Interleukin 17D from Archelosauria poses a problem of mixed chemistry. The site considered here places greasy and aromatic side chains among polar ones, a charged arginine and loops with exposed backbone. A binder has to cover the nonpolar surface while compensating any polar group that it takes out of water.

Target sequence: MHLKVEAAAQVLLGFAFCQTFGAHIPCREPSDAELESMLSRHLAPGVSLLAPMKDVLPDQDLKSCPVNVSQTSSRLQDRSASPWSYRVNEDPRRYPRRVLEAYCLCEGCLVDRQEDRSVQSEPFYQEVPVLQKSGRCEAGQYVYQPSRLQVAQFCICTFP

Starting minibinder, 63 residues: RIIANNFYLKLYYDKELDRYVVSLYAKDIEEDEENGQVLQLFKDKESAEKYYEKLKKFIKSYN

Folding the sequences together gives this model.
């Protein structure tokens, strides 16, 4: 059986072009291809850019802890004792501009569909390489610099 | 306890991607492409194995 892995939640919409009124000369954004190439050069050896295994859409509204809910979903995040959902982490000065991140739905953990506060849900973070837009413009183009973003991947139930 | 962290890790090679994949799956349902969550992709097996063992050890410390 083949797992299908889709590209990370990189959204092409929302590129900001440098536009000014008055005496300032406009600065251009690098192309997506240029930014992708720059980002790829900063990956650790052997690591590929992360791609989601399945379609994960952010919720329109943030979800709350699903107490007293009979789970019929087959999704990992819904069946966990430390359930989670996804939200968009957006930064107009970063490439990629949008990153999906997990957030925990409960403060405690679910036991028999009730929240047990003697344990806690905690996000598990991984560092994701990104590019951060600097204030500099060189050769008519904004300069981006490598950076790292802590991105929650899932939630785990832990003892306080 | 085990109920609190009801998932397991899997390391496998995906021919379509030509990548080694480390994914997380729920213990209480059968595996399906839609039921897992990819955590990281690797070009080489050794890097994937190191990541897998490190994360397996981390998760085990909470059970």
């Amino acid at each position: 059986m083949h797992l299908k892995v889709e590209a990370a939640a990189q959204v092409l919409l929302g590129f900001a072009f440098c536009q000014t009124f008055g005496a300032h000369i406009p600065c251009r954004e690098p192309s997506d291809a240029e930014l992708e190439s720059m980002l790829s050069r900063h990956l650790a050896p052997g690591v590929s850019l992360l791609a989601p295994m399945k379609d994960v859409l952010p919720d329109q509204d943030l979800k709350s802890c699903p107490v007293n809910v009979s789970q019929t979903s087959s999704r990992l995040q819904d069946r966990s004792a430390s359930p989670w959902s996804y939200r968009v982490n957006e930064d107009p000065r970063r490439y990629p501009r949008r990153v999906l991140e997990a957030y925990c739905l409960c403060e405690g953990c679910l036991v028999d569909r009730q929240e047990d506060r003697s344990v806690q849900s905690e996000p598990f973070y991984q560092e994701v390489p990104v590019l951060q837009k600097s204030g500099r413009c060189e050769a008519g183009q904004y300069v981006y610099q490598p950076s790292r973003l802590q991105v929650a991947q899932f939630c785990i139930c832990t003892f306080p | 306890r085990i109920i609190a962290n009801n998932f397991y890790l899997k390391l496998y090679y995906d021919k379509e991607l030509d990548r080694y994949v480390v994914s997380l799956y729920a213990k209480d349902i059968e595996e399906d492409e839609e039921n897992g969550q990819v955590l990281q992709l690797f070009k080489d097996k050794e890097s994937a194995e190191k990541y897998y063992e490190k994360l397996k050890k981390f998760i085990k410390s909470y059970n």

All structures and changes in binding described here were computed, and none was measured. Target residues are labelled as such, and all others belong to the binder.

In the starting model, the strand residues F7, L24 and L39 gathered around target F154. The backbone of L41 and K43 paired with target S48 and G46, while the helix laid Y51, L55 and F58 along target Q126 and F124. Each variant was made from, and compared with, the working design, meaning the best so far.

The first variant was A4→E + L41→S + F42→Y. A4 had no stable partner, L41 shared a backbone hydrogen bond with target S48, and F42 rested against target V47. Predicted binding was weaker, and the binder could not be placed reliably. Making two neighbouring strand residues more polar may have loosened their hold on this target loop.

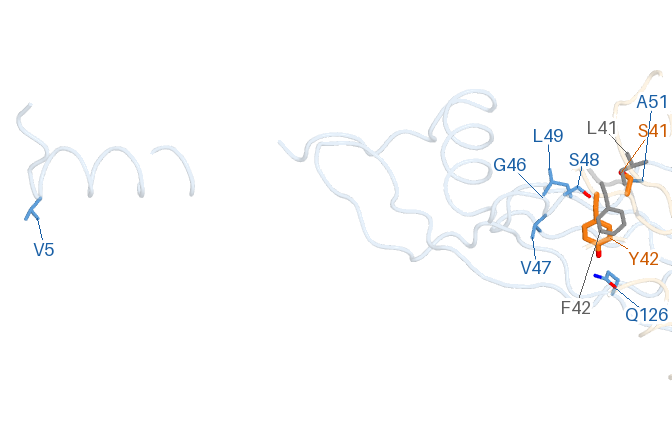
L41→S and F42→Y near target V47 and S48, with old side chains in gray, new ones in orange and target residues in blue. Only one of the repeated predictions is pictured each time, with dashes for its possible hydrogen bonds; only those that persist from model to model count as bonds in the text.

A26→G + N35→M changed an alanine that grazed target L76 and an asparagine that lay against target S74. The result was a large predicted loss. No dependable bound structure emerged, although glycine could have destabilized the strand, and methionine may be a poor partner for serine.

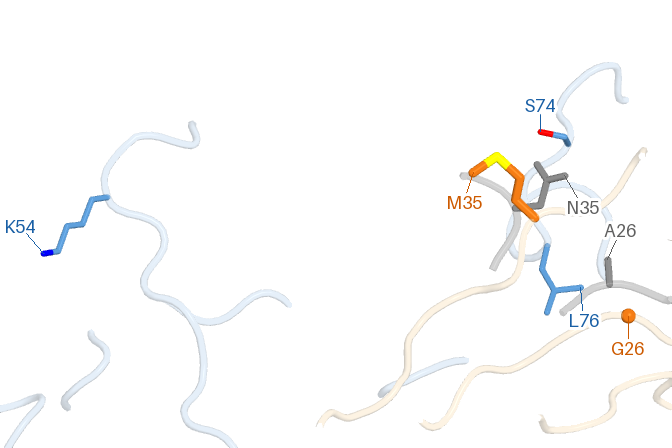
A26→G and N35→M beside target S74 and L76.

In N5→M + G36→F, the original asparagine brushed target I156 and C157, and the glycine had no lasting contact. This variant was predicted to bind far worse, and its position was uncertain. Both original residues can adopt unusual backbone angles, so the replacements may have strained their loops.

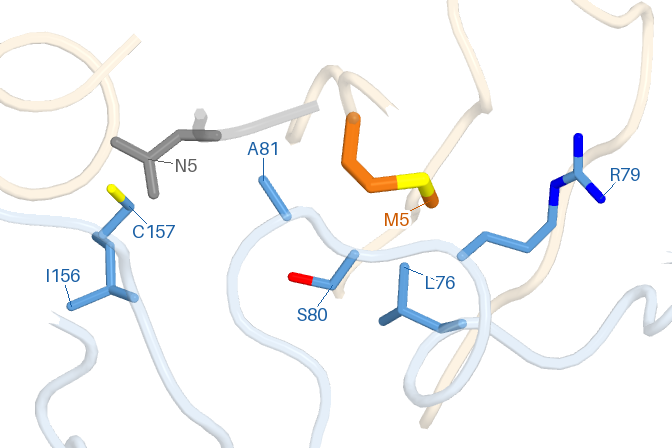
N5→M, overlaid on the earlier design's pose, near target I156 and C157.

E16→L + E34→T + G36→I + V38→M altered three loop residues without steady partners and a valine at the edge of target L50. Predicted binding was much weaker. With no trustworthy model of the complex, contacts could not explain why, although G36 had again been given a bulky replacement.

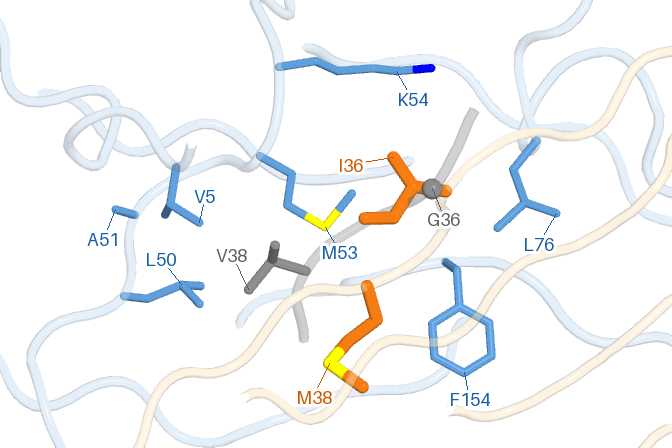
V38→M and G36→I, overlaid on the earlier design's pose, near target L50, M53 and L76.

A4→I + Y25→F changed the unengaged A4 and a tyrosine that just reached target L76. The pair gave a predicted gain and was carried forward. I4 now packed against target C157, while F25 remained marginal. The added nonpolar contact was the likelier cause, but neither mutation was tried alone.

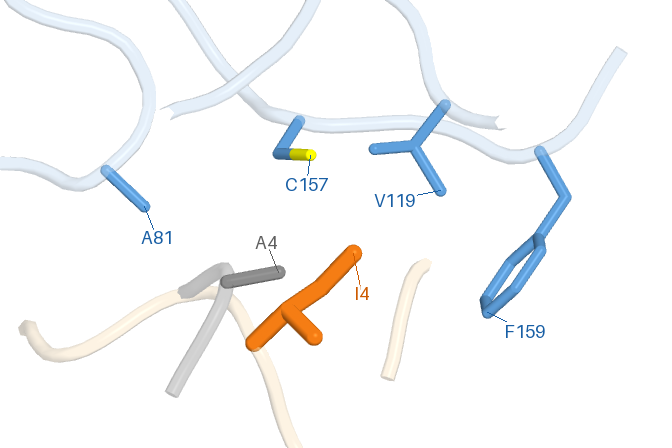
A4→I among target V119, C157 and F159.

Next came N5→W + L24→M + F42→N. By now N5 hydrogen-bonded to the backbone of target C157, while L24 touched target L76 and F154, and F42 covered target V47. The variant was a far poorer predicted binder, with no well-defined placement. It may have disturbed three separate parts of the interface at once.

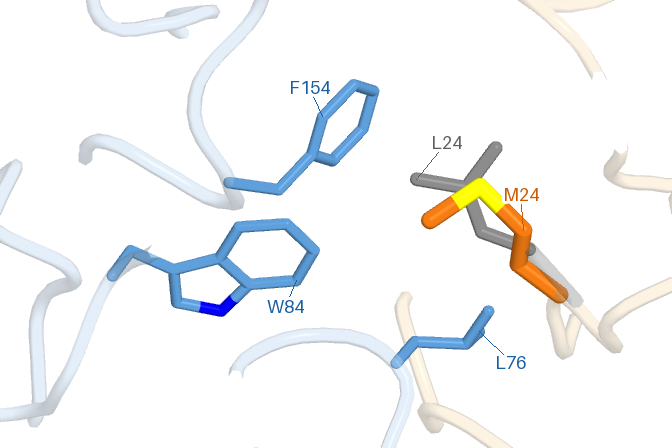
L24→M beside target L76, W84 and F154.

In A26→L + Q37→L + L41→Y + D44→T, the old A26 and D44 only skimmed target L76 and G46, respectively. Q37 hydrogen-bonded to target Y86 and the backbone of target Q153, and L41 met target S48 and L50. Predicted binding was stronger, and all four mutations entered the working design. L26 packed against target L76 and R79, and L37 against target M53 and F154, while Y41 and T44 kept their predecessors' contacts. F7 also reached target W84. Broader nonpolar burial plausibly outweighed losing the Q37 hydrogen bonds and a salt bridge from D28 to target R79.

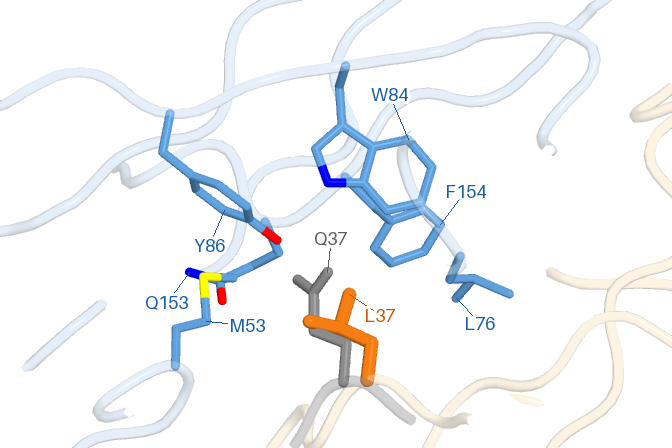
Q37→L near target M53, Y86, Q153 and F154.

I2→L + F7→M + N35→D + V38→I replaced a ring nestled among target L76, W84, F154 and I156. I2 paired with the backbone of target F159, N35 bonded to target S74, and V38 touched target P52. A large predicted loss followed. M7 retained only target L76 and W84, L2 and I38 disengaged, and D35 kept its hydrogen bond. A flexible methionine probably filled the hollow less well than a broad ring, though the other lost contacts may also have mattered.

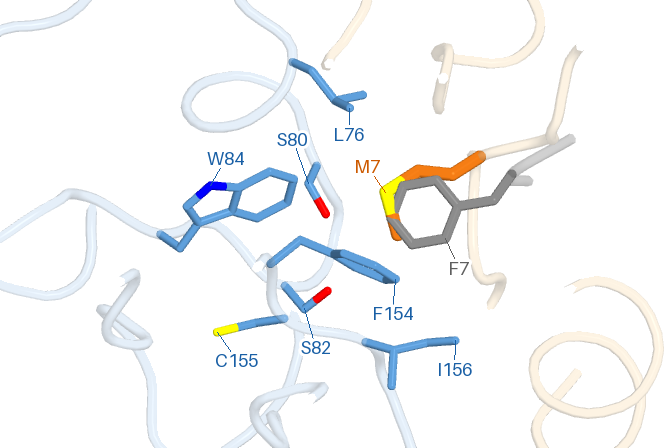
F7→M among target L76, W84, F154 and I156.

I29→Y + L39→K exchanged residues that leaned on target R79 and F154, respectively. The pair was expected to reduce affinity sharply, and the bound arrangement was unresolved. One likely cost was stripping water from a charged lysine in a nonpolar patch.

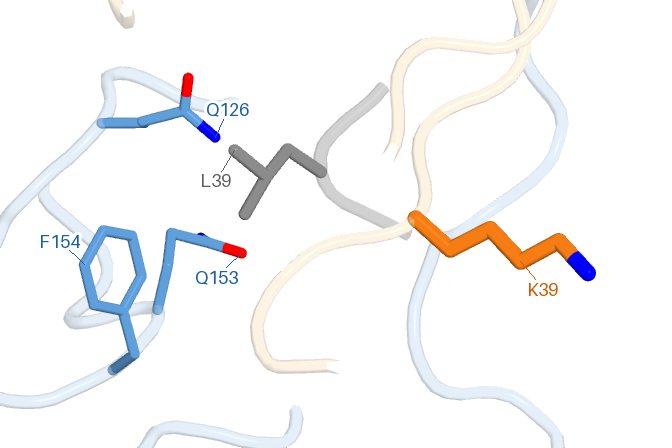
L39→K, overlaid on the earlier design's pose, near target Q126 and F154.

Before R1→H + Y41→N + L55→A, R1 formed a salt bridge with target E122 and touched target T158. Y41 engaged target S48 and L50, and L55 met target F124. This variant was predicted to bind much worse. H1 found no steady partner, N41 lost both the backbone bond and the packing, and A55 still reached target F124. Asparagine is a poor strand former, which may explain how a side-chain change cost a backbone bond.

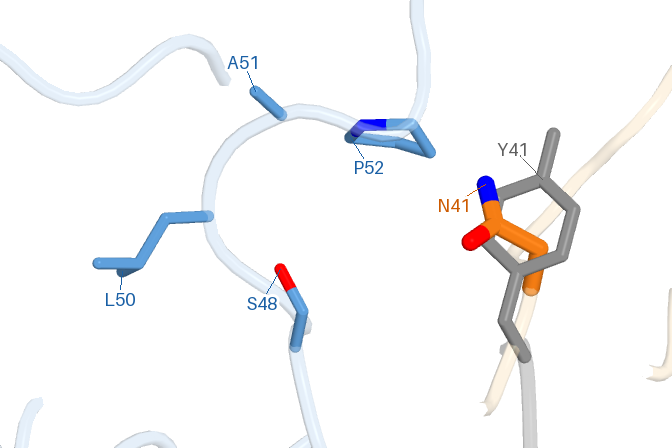
Y41→N beside target S48 and L50.

I2→P + I3→T + L26→Y + V38→I involved the backbone bond from I2 to target F159, along with the packing of I3 on target I156, L26 on target L76 and R79, and V38 on target P52. Predicted binding fell steeply, leaving no reliable complex to inspect. Tyrosine may have been too large for the leucine's space, or threonine too polar beside target I156.

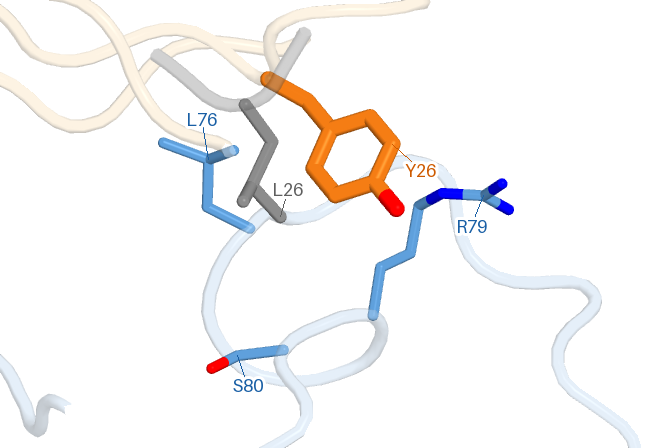
L26→Y near target L76, R79 and S80.

In I29→E + K43→Y + F58→Y, the isoleucine had touched target R79 and the lysine target G46 and S48, while F58 had no steady contact at this stage. Predicted binding was essentially unchanged, so the working design stayed. E29 added a salt bridge to target R79, Y43 reached target V47, and Y58 met target F124. These new contacts may only have repaid the cost of removing polar groups from water.

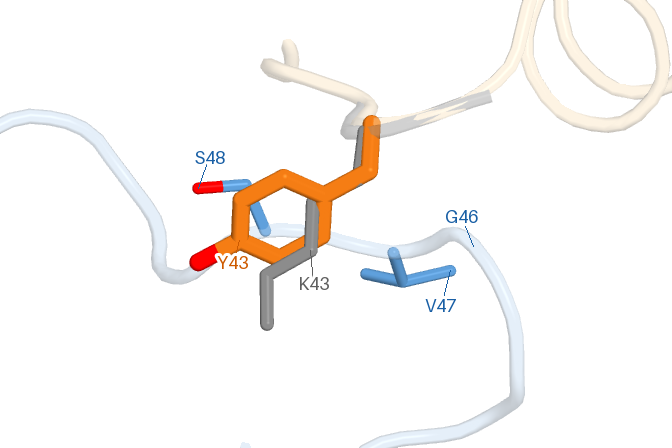
K43→Y alongside target G46, V47 and S48.

R1→T + F7→Q + L55→S replaced the arginine paired with target E122, the ring beside target W84 and F154, and the leucine on target F124. The predicted loss was large. T1 disengaged and S55 scarcely reached its partner. Q7 hydrogen-bonded to target S80 and the backbone of target C155, but kept only target F154 for packing. The polar bonds apparently could not offset what the three positions gave up.

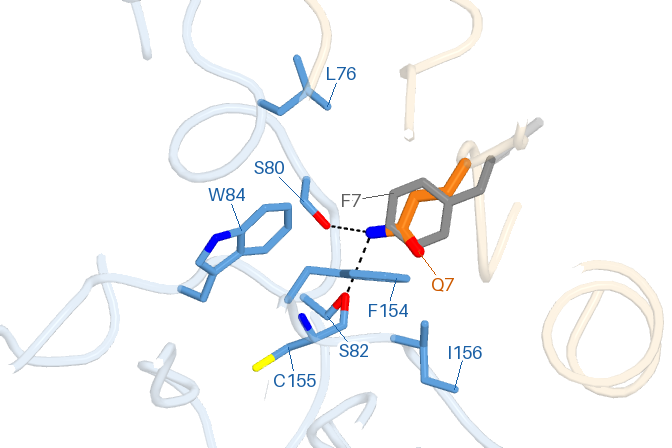
F7→Q among target S80, W84, F154 and C155.

R1→A + Y41→F + Y51→L changed that same arginine, the tyrosine on target S48 and L50, and a helix tyrosine that both packed against and hydrogen-bonded to target Q126. This was a much poorer predicted binder. F41 kept the old contacts and added target A51 and P52, whereas A1 had no stable partner and L51 only grazed target Q126. Positions 1 and 51 were therefore the likelier causes.

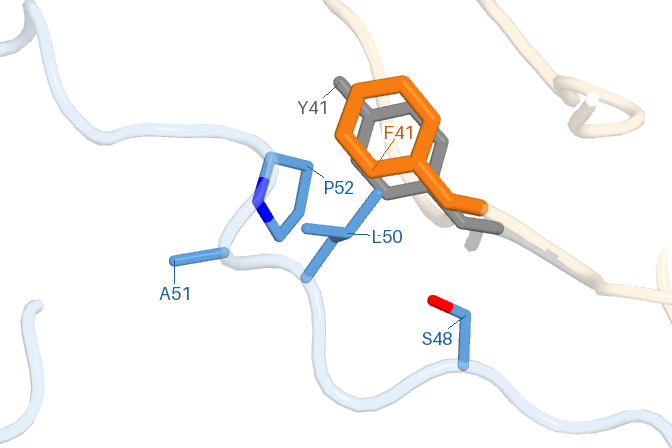
Y41→F near target S48, L50, A51 and P52.

With I2→P + I29→E + Y62→K, the residues replaced were one backbone-bonded to target F159, one resting on target R79, and an unengaged helix tyrosine. The combination was expected to enhance affinity and became the working design. P2, lacking an amide hydrogen, only brushed target F159, but R1 now packed there. E29 formed a salt bridge with target R79, and K62 lay against target I156 and T158, presumably through its hydrocarbon stem. P2 and E29 had both appeared in discarded variants, which pointed toward K62 without isolating it.

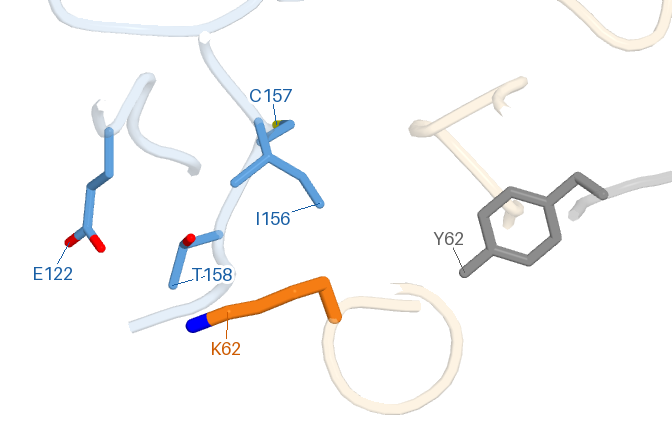
Y62→K near target I156 and T158, with the old binder overlaid on the new pose.

F7→I + G36→A + L37→Q + Y51→F altered the ring contacting target L76, S80, W84, F154 and I156, the free glycine, the leucine on target F154, and the tyrosine bonded to target Q126. Predicted binding was far weaker. I7 held only target L76 and F154, and A36 stayed unengaged. Q37 traded target F154 for target W84 and Y86, while F51 kept its packing without the hydrogen bond. Thinner coverage of the aromatic patch and the missing hydroxyl probably both contributed.

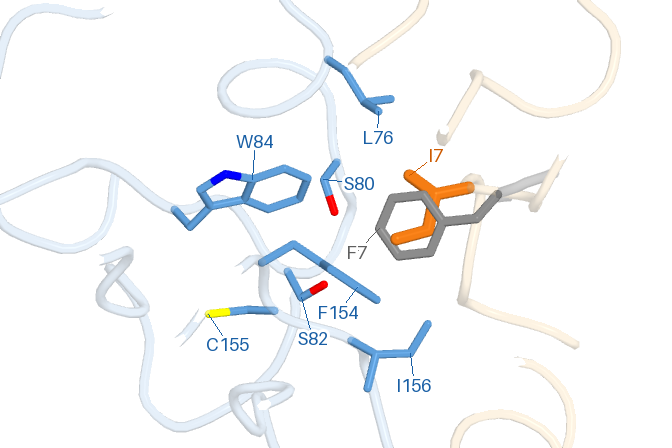
F7→I among target L76, W84, F154 and I156.

The best design overall carried I2→P + A4→I + Y25→F + A26→L + I29→E + Q37→L + L41→Y + D44→T + Y62→K. It was predicted to bind far better than the start, and its interface was modelled with confidence.

Final sequence: RPIINNFYLKLYYDKELDRYVVSLFLKDEEEDEENGLVLQYFKTKESAEKYYEKLKKFIKSKN

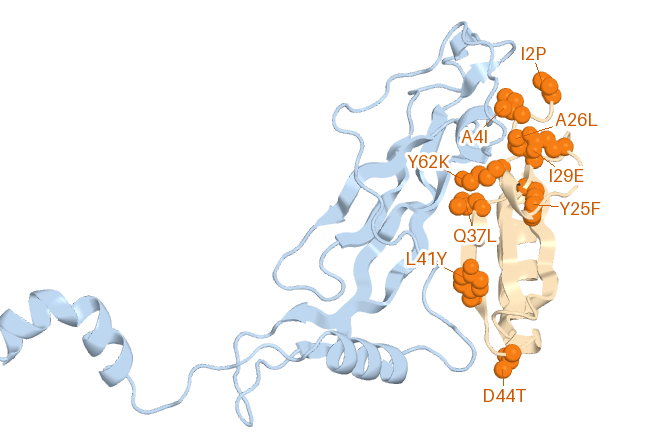
The final complex, with the target in pale blue, the binder in pale orange and side chains that differ from the start as orange spheres.

The predictions favored a nonpolar centre over target L76, W84 and F154, built from phenylalanine at binder position 7 and leucines at 24, 26, 37 and 39. Around it, they favored large hydrophobic or aromatic residues at 41 and 42, backbone pairing with target G46 and S48, and a tyrosine at 51 to bond with target Q126. L55 and F58 covered target F124, while R1, I4, N5 and K62 held the target's C-terminal stretch. Glutamate at 29 was compatible with target R79, though not clearly beneficial.

The predictions disfavored variants that removed the ring at 7, put a charge at 39, shortened R1 or L55, placed small polar residues at 41 or 42, or replaced N5, N35, G36 or Y51. Because mutations always came in groups, these preferences remain inferences from combinations.